# Fitting a minibinder to a CheX-like protein

The starting design is a 77-residue minibinder that pairs two of its strands with strands of the target and reaches across to a helix. The target is a chemotaxis phosphatase CheX-like domain-containing protein from Thermohalobacteraceae, possibly just one domain of it.

Target: MKEELVKPFVKSGKEIISQVANIEVTQKDFYFKKEVVLKDNIGIIIGMTGTLKGQVVISLTEDIAKKIASNMMGGMPVAVLDEMAKSAICELGNMILGNAAVGLYDFGASVDITPPSVLQGNHMVYTSSSPEIMCVPFEIEENQIELNLLLEK

Starting design: MTEIKYKQGDLDPLTIRTDLSIEELLVEENFPVFEAPDEDSPEQYRLVPSEDDGTYILRNIYDNKVSPNEFEIVELQ

In silico complex, binder last:
């Protein structure tokens, strides 16, 4: 995958996460890895079709997920990730990928995104057909949100 | 160790490996799956076996609607 195609994801992640979470977000340099390890994190899975094909796995801690869901629900306290809170985080994923898709169009890439899924479980390790996963980390407080691009060749 | 192949339409499957056994994955609280609704309804699903060996489907916990996304699950030793 051409590294320049990561730029719309970086820009979108920073803009949307900052806006929706109302929290200062520091983008870190992207890097490559072979797998996504969700030990105690939540995975939001969104598929992409078109010029780019594959999945994006958004990884975040439960604590950060609760804070984001609360902000999206007008400040309502979120003690557990119930269905309403999960719906809010799915909307976060839609906003990030939808905004990135607009930026990708300027790079000549046209993509459609699938409805998000949220998978939870102990020690989930994600891989795809691609040998490389591009990880875009964002630092929030003491935690990270990661955009993991598991794109097909 | 269990390997889950999560298939979304024509995309290559997402491969997920977990410490949970197949029996544990079939317990809703151990492997809750949420899919974003196209409408206002929440979409909480649980994994259930299909009639085909090694294939599992998602059924909505409220109305038993089947998700279009498919799972293939194999226990690894």
């Amino acid at each position: 995958m051409k590294e320049e195609l990561v730029k719309p994801f970086v820009k979108s992640g920073k803009e949307i996460i900052s806006q929706v979470a109302n929290i200062e977000v520091t983008q870190k340099d992207f890097y490559f890895k072979k797998e996504v390890v969700l030990k105690d994190n939540i995975g939001i899975i969104i598929g992409m079709t078109g010029t780019l094909k594959g999945q994006v796995v958004i990884s975040l801690t439960e604590d950060i997920a609760k804070k984001i869901a609360s902000n999206m629900m007008g400040g309502m306290p979120v003690a557990v990730l119930d269905e309403m809170a999960k719906s809010a985080i799915c909307e976060l994923g839609n906003m990030i990928l939808g905004n990135a898709a607009v930026g990708l169009y300027d790079f000549g890439a046209s993509v459609d995104i699938t409805p998000p899924s949220v998978l939870q479980g102990n020690h989930m390790v994600y891989t795809s057909s691609s040998p490389e996963i591009m990880c875009v980390p964002f630092e929030i407080e003491e935690n990270q949100i990661e955009l993991n691009l598991l794109l097909e060749k | 160790m269990t390997e889950i192949k999560y298939k979304q339409g024509d995309l290559d499957p997402l491969t997920i490996r977990t410490d949970l056994s197949i029996e544990e994955l079939l317990v809703e609280e151990n492997f809750p799956v949420f899919e974003a609704p196209d409408e206002d309804s929440p979409e909480q699903y649980r994994l259930v076996p299909s009639e085909d060996d090694g294939t599992y489907i998602l059924r909505n916990i409220y109305d038993n609607k089947v998700s279009p996304n498919e799972f293939e699950i194999v226990e690894l030793q």

Binder Thr15 and Arg17 form backbone hydrogen bonds with target Thr127 and Val125, while binder Phe34 and Ala36 do so with target Val118 and Pro116. All structures and effects here come from computation, not experiment. Each round alters the incumbent, the best binder up to that point.

## The loops and paired strands

Round 1 is Y6W + L11R + F31Y + E35K. Tyr6 contacts target Ile45 and Ser117, Leu11 covers the patch around target Gly47 and Gly54, Phe31 meets target Met124, and Glu35 grazes target Pro116 and Ser117. Does predicted binding go up, down or stay flat?

Result: Down. Trp6 loses the hydrogen bond to target Ser117, Arg11 leaves target Thr49, and Tyr31 leaves target Met124. Lys35 moves against target Lys86, a possibly unfavorable pairing of like charges.

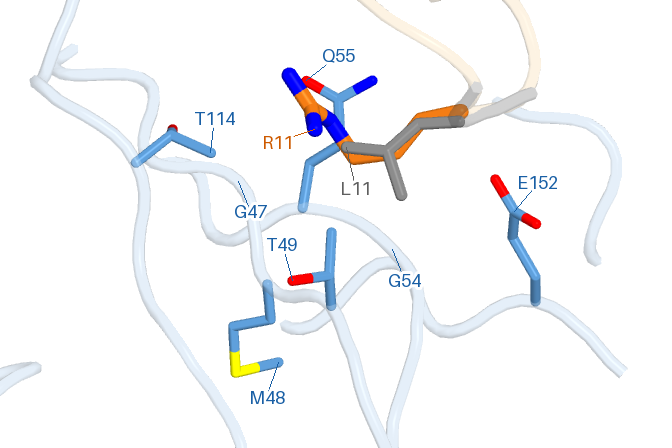
L11R near target Gly47, Thr49 and Gly54, with the old side chain gray, the new one orange and target residues blue. Here and below, any dashes link polar atoms that lie close in one sampled model; the description keeps to bonds found in a majority of the models.

Round 2 is N69Y, at a loop residue that brushes target Ser117. Is modelled binding better, or not?

Result: Not. It's worse. Tyr69 finds no lasting partner, and binder Val33, Ala36 and Tyr62 lose packing, suggesting that the ring unsettles the fit.

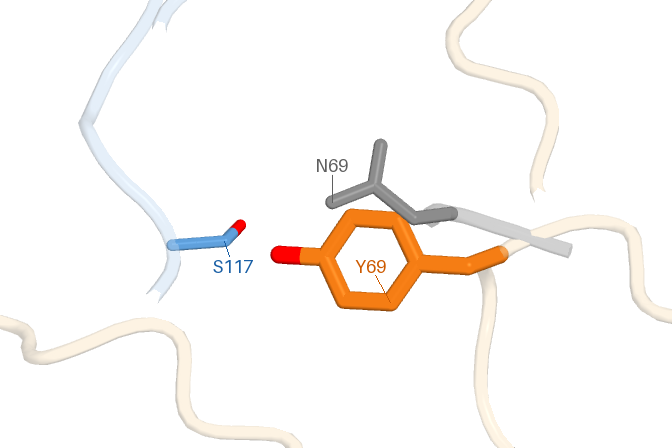
N69Y beside target Ser117.

Round 3 is L11E + D12E + I16V + V33F. Leu11 covers the glycine patch, and Asp12 hydrogen-bonds to target Gln55, Ser129 and Glu152. Ile16 rests on target Met124 and Tyr126, and Val33 on target Leu119. Is a gain or loss of affinity expected?

Result: A large loss, with no reliable bound arrangement. Putting charge on the glycine patch could be costly, but no single cause can be identified.

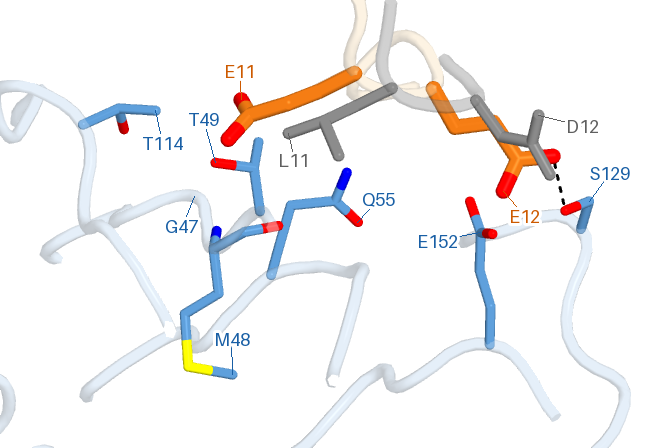
L11E + D12E near target Gly47, Thr49, Gln55 and Glu152.

Round 4 is Y6M + D12E + D19E + S50G. Tyr6 contacts target Ile45 and Ser117, and Asp12 sits by target Ser129 and Glu152. Asp19 grazes target His123, while Ser50 has no regular partner. Up, down or flat for predicted binding?

Result: Up, and this becomes the incumbent. Met6 touches lightly, Glu12 keeps the loop's hydrogen bonds, and Glu19 and Gly50 stay clear. Binder Leu14 now reaches target Gln55, and binder Glu35 bonds to target Ser117. Neighbors may be settling better, though no one substitution can take the credit.

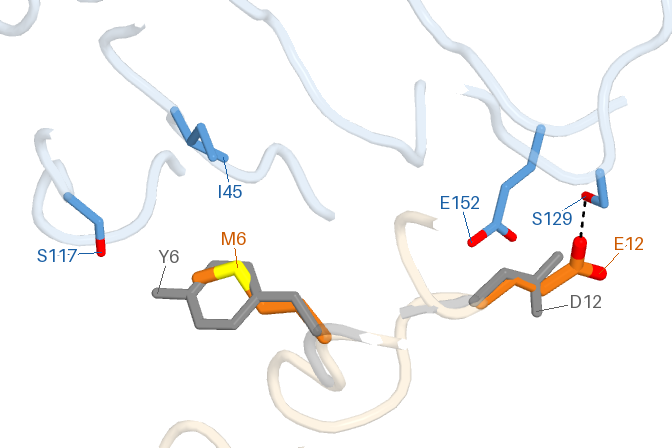
D12E + Y6M with target Ile45, Ser117, Ser129 and Glu152.

Round 5 is L14F + I16V + E35Q + A36P. Leu14 and Ile16 flank target Tyr126, Glu35 bonds to target Ser117, and Ala36 meets target Cys90 and Pro116. Is modelled binding better?

Result: No, far worse. Most partners remain, but proline lacks the amide hydrogen for the backbone bond to target Pro116, and binder Glu12 loses its bond to target Gln55. Both losses may contribute.

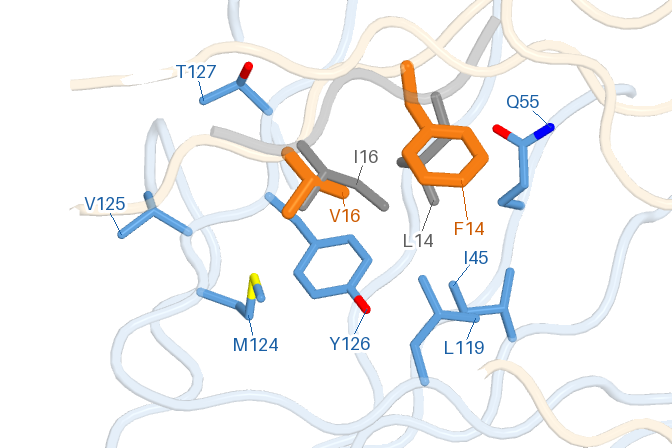
L14F + I16V against target Ile45, Gln55, Met124 and Tyr126.

Round 6 applies N69Y to the present incumbent, where Asn69 still only skims target Ser117. Would you predict a gain or loss of affinity?

Result: A likely loss. Tyr69 hydrogen-bonds to target Ser117, but binder Leu11, Glu12 and Leu14 each give up a contact. The local gain apparently comes at a cost elsewhere.

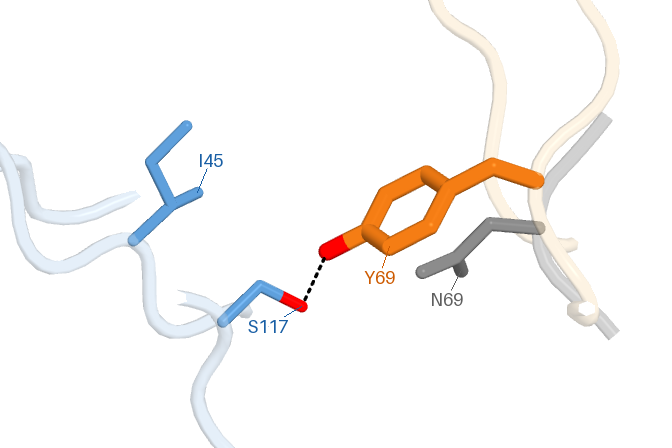
N69Y near target Ile45 and Ser117.

## The helix face and neighboring strand

Round 7 is F34M. Phe34 lies against target Val118 and the helix residues Glu83, Lys86, Ser87 and Cys90. Does computed binding go up, down or stay flat?

Result: Up, and Met34 joins the incumbent. It keeps the backbone bond to target Val118 and the contacts with target Glu83, Lys86 and Ser87. Binder Pro42 now reaches target Cys90, and binder Leu11 adds target Met48. A slimmer, flexible side chain probably lets the surfaces fit together better.

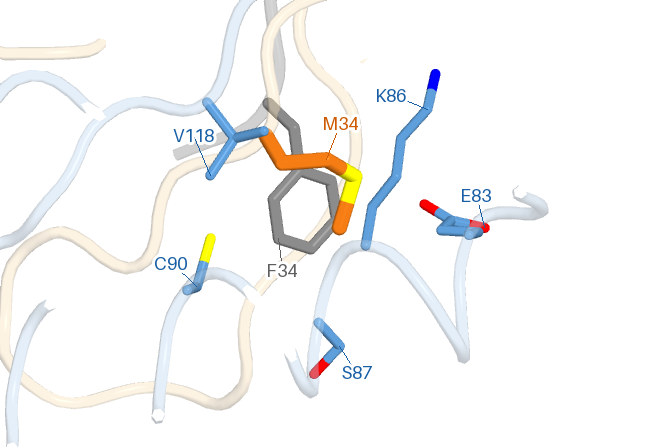
F34M against target Glu83, Lys86, Ser87, Cys90 and Val118.

Round 8 is P32S, at a loop proline in slight contact with target Lys86 and Val118 through Gln120. Is predicted binding better, or not?

Result: Not. It's much worse. Ser32 gains a backbone bond to target Gln120, but binder Met34 leaves target Glu83 and binder Glu35 loses its bond to target Ser117. Proline's rigidity may hold the following strand in position.

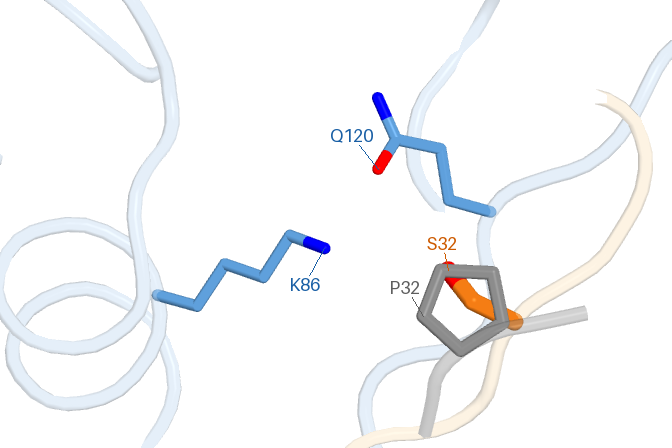
P32S near target Lys86 and Gln120.

Round 9 is E12D + P32S + M34F + Q44L. Glu12 bonds to target Gln55, Ser129 and Glu152, Pro32 grazes target Gln120, and Met34 and Gln44 both meet target Glu83. Is affinity expected to rise or fall?

Result: To fall sharply. Asp12 keeps its bonds, but Leu44 loses the backbone bond to target Glu83, and binder Pro42 leaves the helix. The drop fits the separate results for Ser32 and Phe34.

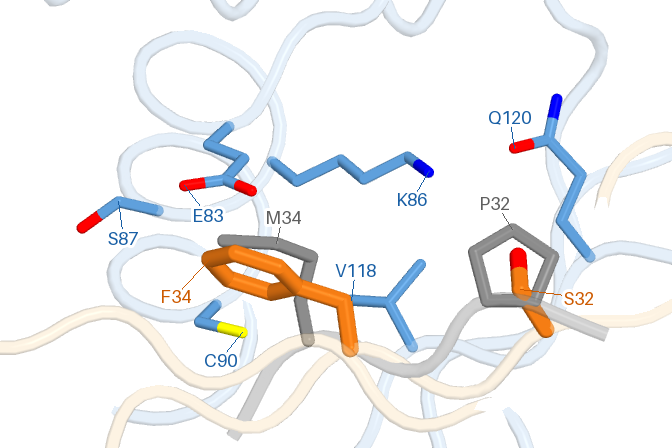
M34F + P32S near target Lys86, Cys90, Val118 and Gln120.

Round 10 tries N69Y with Asn69 now hydrogen-bonded to target Ser117. Up, down or flat for modelled binding?

Result: Far down. Tyr69 keeps that bond, but binder Glu35 loses its own to the same serine, and binder Met34 leaves target Glu83. Again, the ring seems to disturb other contacts.

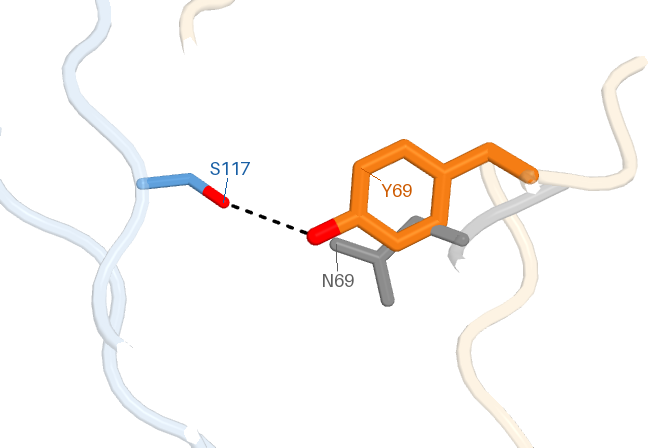
N69Y next to target Ser117.

## Across both strand edges

Round 11 is I16E + F31I + E35Y + Y62L. Ile16 and Phe31 share target Met124, Glu35 bonds to target Ser117, and Tyr62 bonds to target Glu83. Is predicted binding better?

Result: No, far worse, and the binder cannot be placed with confidence. Charge on a hydrophobic surface and removal of the Tyr62 hydroxyl are both plausible causes.

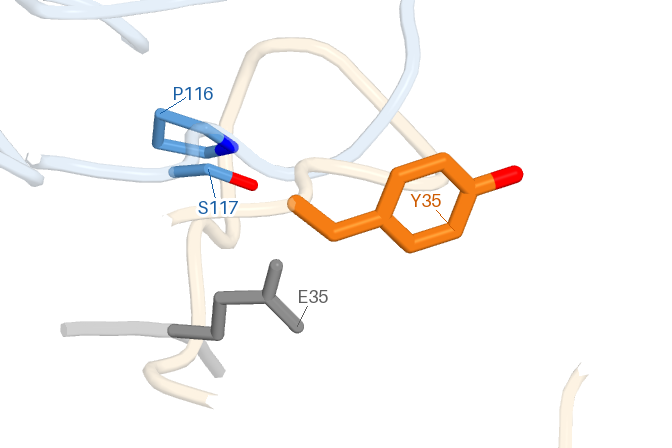
E35Y, overlaid on the earlier design's pose, near target Pro116 and Ser117.

Round 12 is I16Y + R17L + A36L + Q44W. Ile16 rests on target Met124 and Tyr126, and Ala36 skims target Pro115 and Pro116. Arg17 and Gln44 make backbone bonds to target Val125 and Glu83, respectively. Should we expect affinity to be gained or lost?

Result: Lost, by a wide margin. No dependable complex emerges, so crowding by the larger side chains is only a guess.

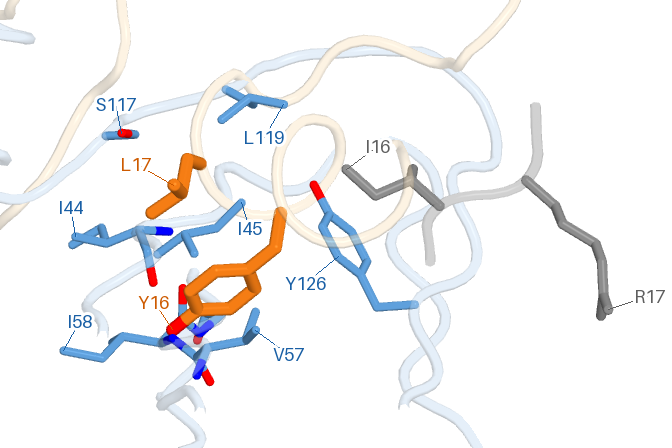
I16Y + R17L, overlaid on the earlier design's pose, near target Ile45, Leu119 and Tyr126.

Round 13 is L11R + M34E + P42Q + E43T. Leu11 covers the glycine patch, Met34 and Pro42 lie on the target helix, and Glu43 brushes target Glu83. Does predicted binding go up, down or stay flat?

Result: Steeply down. Arg11 bonds to the target backbone but leaves target Thr49. Glu34 forms a salt bridge with target Lys86 yet sits near the like charge of target Glu83, and Gln42 and Thr43 make no lasting contact. The new polar bonds apparently cannot replace the lost packing.

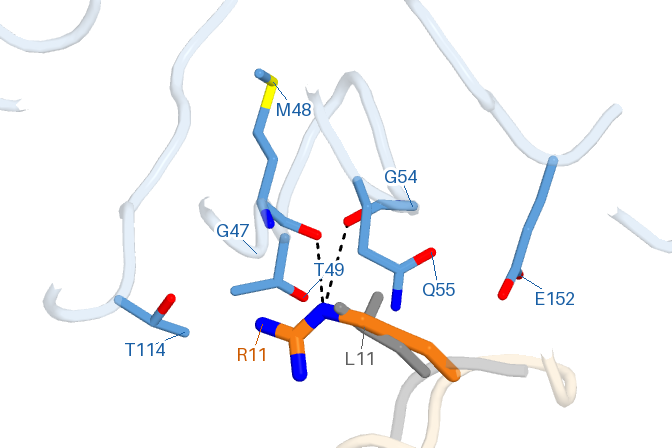
L11R near target Gly47, Met48, Thr49 and Gly54.

Round 14 is P13L + T15I + F31M + E35S. Pro13 grazes target Gln55, Thr15 pairs with target Thr127, Phe31 covers target Leu119 and Met124, and Glu35 bonds to target Ser117. Is computed binding better, or not?

Result: Not. It's far worse, and the binder shifts. Leu13 and Ile15 add contacts, but Met31 leaves its hydrophobic partners and Ser35 turns to target Lys86 and Val118, suggesting that this strand has slipped.

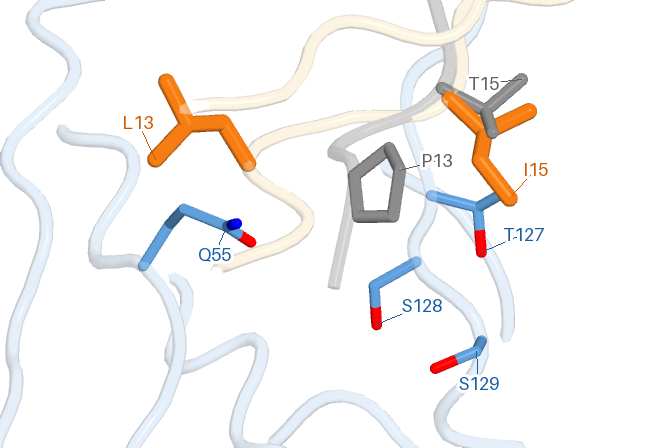
T15I + P13L near target Gln55, Thr127 and Ser128.

Round 15 is M34F + A36M + D52E + Y62E. Met34 lies on the target helix, Ala36 skims target Pro115 and Pro116, Asp52 has no regular partner, and Tyr62 bonds to target Glu83. Gain or loss of predicted affinity?

Result: A large loss. Phe34 and Met36 both reach target Cys90, but Glu62 loses the contact with target Glu83, perhaps through charge repulsion. Glu52 stays clear.

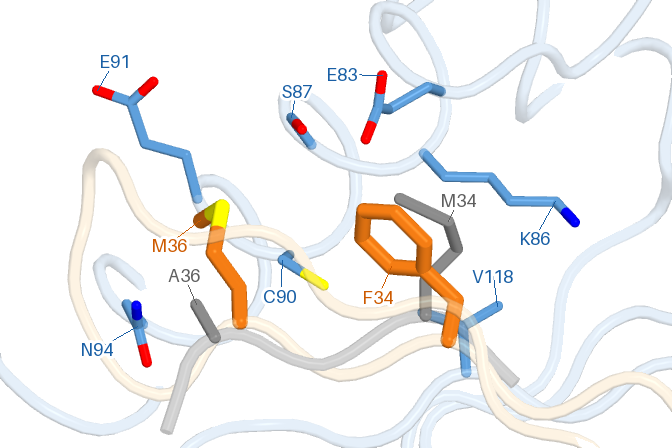
M34F + A36M near target Glu83, Ser87 and Cys90.

Round 16 is M6Y + E12P + M34Y + E43D. Met6 rests on target Ile45, Glu12 bonds to target Gln55, Ser129 and Glu152, Met34 meets the helix, and Glu43 brushes target Glu83. Up, down or flat for modelled binding?

Result: Far down. Tyr6 and Tyr34 add contacts and Asp43 makes none, while Pro12 keeps only the bond to target Gln55. Binder Leu11 loses much of its packing, so a distorted loop is a plausible cause.

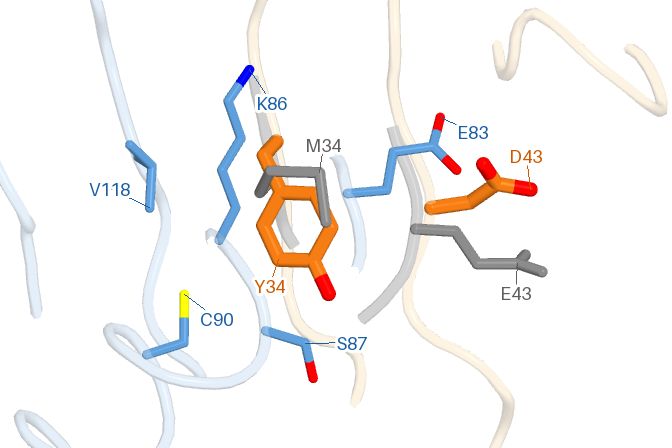
M34Y + E43D near target Glu83, Lys86, Ser87 and Cys90.

## What the target wants

The best design comes from round 7, carries Y6M + D12E + D19E + F34M + S50G, and is predicted to bind far better than the start.

Final design: MTEIKMKQGDLEPLTIRTELSIEELLVEENFPVMEAPDEDSPEQYRLVPGEDDGTYILRNIYDNKVSPNEFEIVELQ

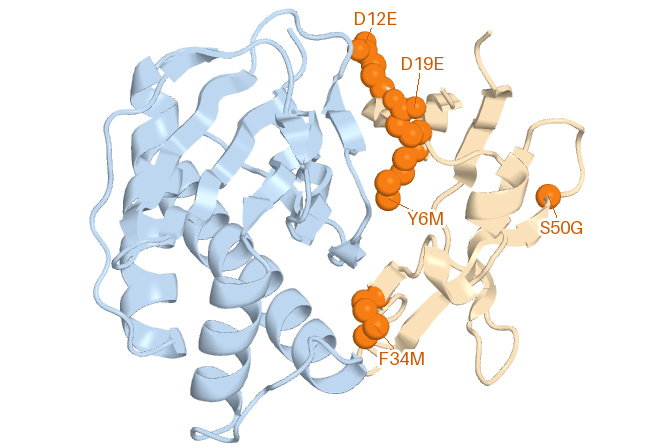
The final complex, with the target pale blue, the binder pale orange and changed side chains as orange spheres.

The predictions favor keeping both strand pairings: binder Thr15 and Arg17 with target Thr127 and Val125, and binder Met34 with target Val118. Single substitutions give the clearest guidance, favoring flexible methionine over phenylalanine at binder position 34, rigid proline over serine at 32, and small asparagine over tyrosine at 69.

With less certainty, since these positions changed only in groups, they favor hydrophobic binder residues over the target's sheet: Met6 and Leu14 on target Ile45, Leu11 on the glycine patch, and Ile16, Phe31 and Val33 around target Leu119, Met124 and Tyr126. Binder Pro42 rests on the helix, while binder Glu12, Glu35 and Tyr62 supply hydrogen bonds to target Ser129, Ser117 and Glu83, respectively.

The predictions discourage charge at binder positions 11, 16, 34 and 62, proline at 12 or 36, and any new contact that displaces established ones.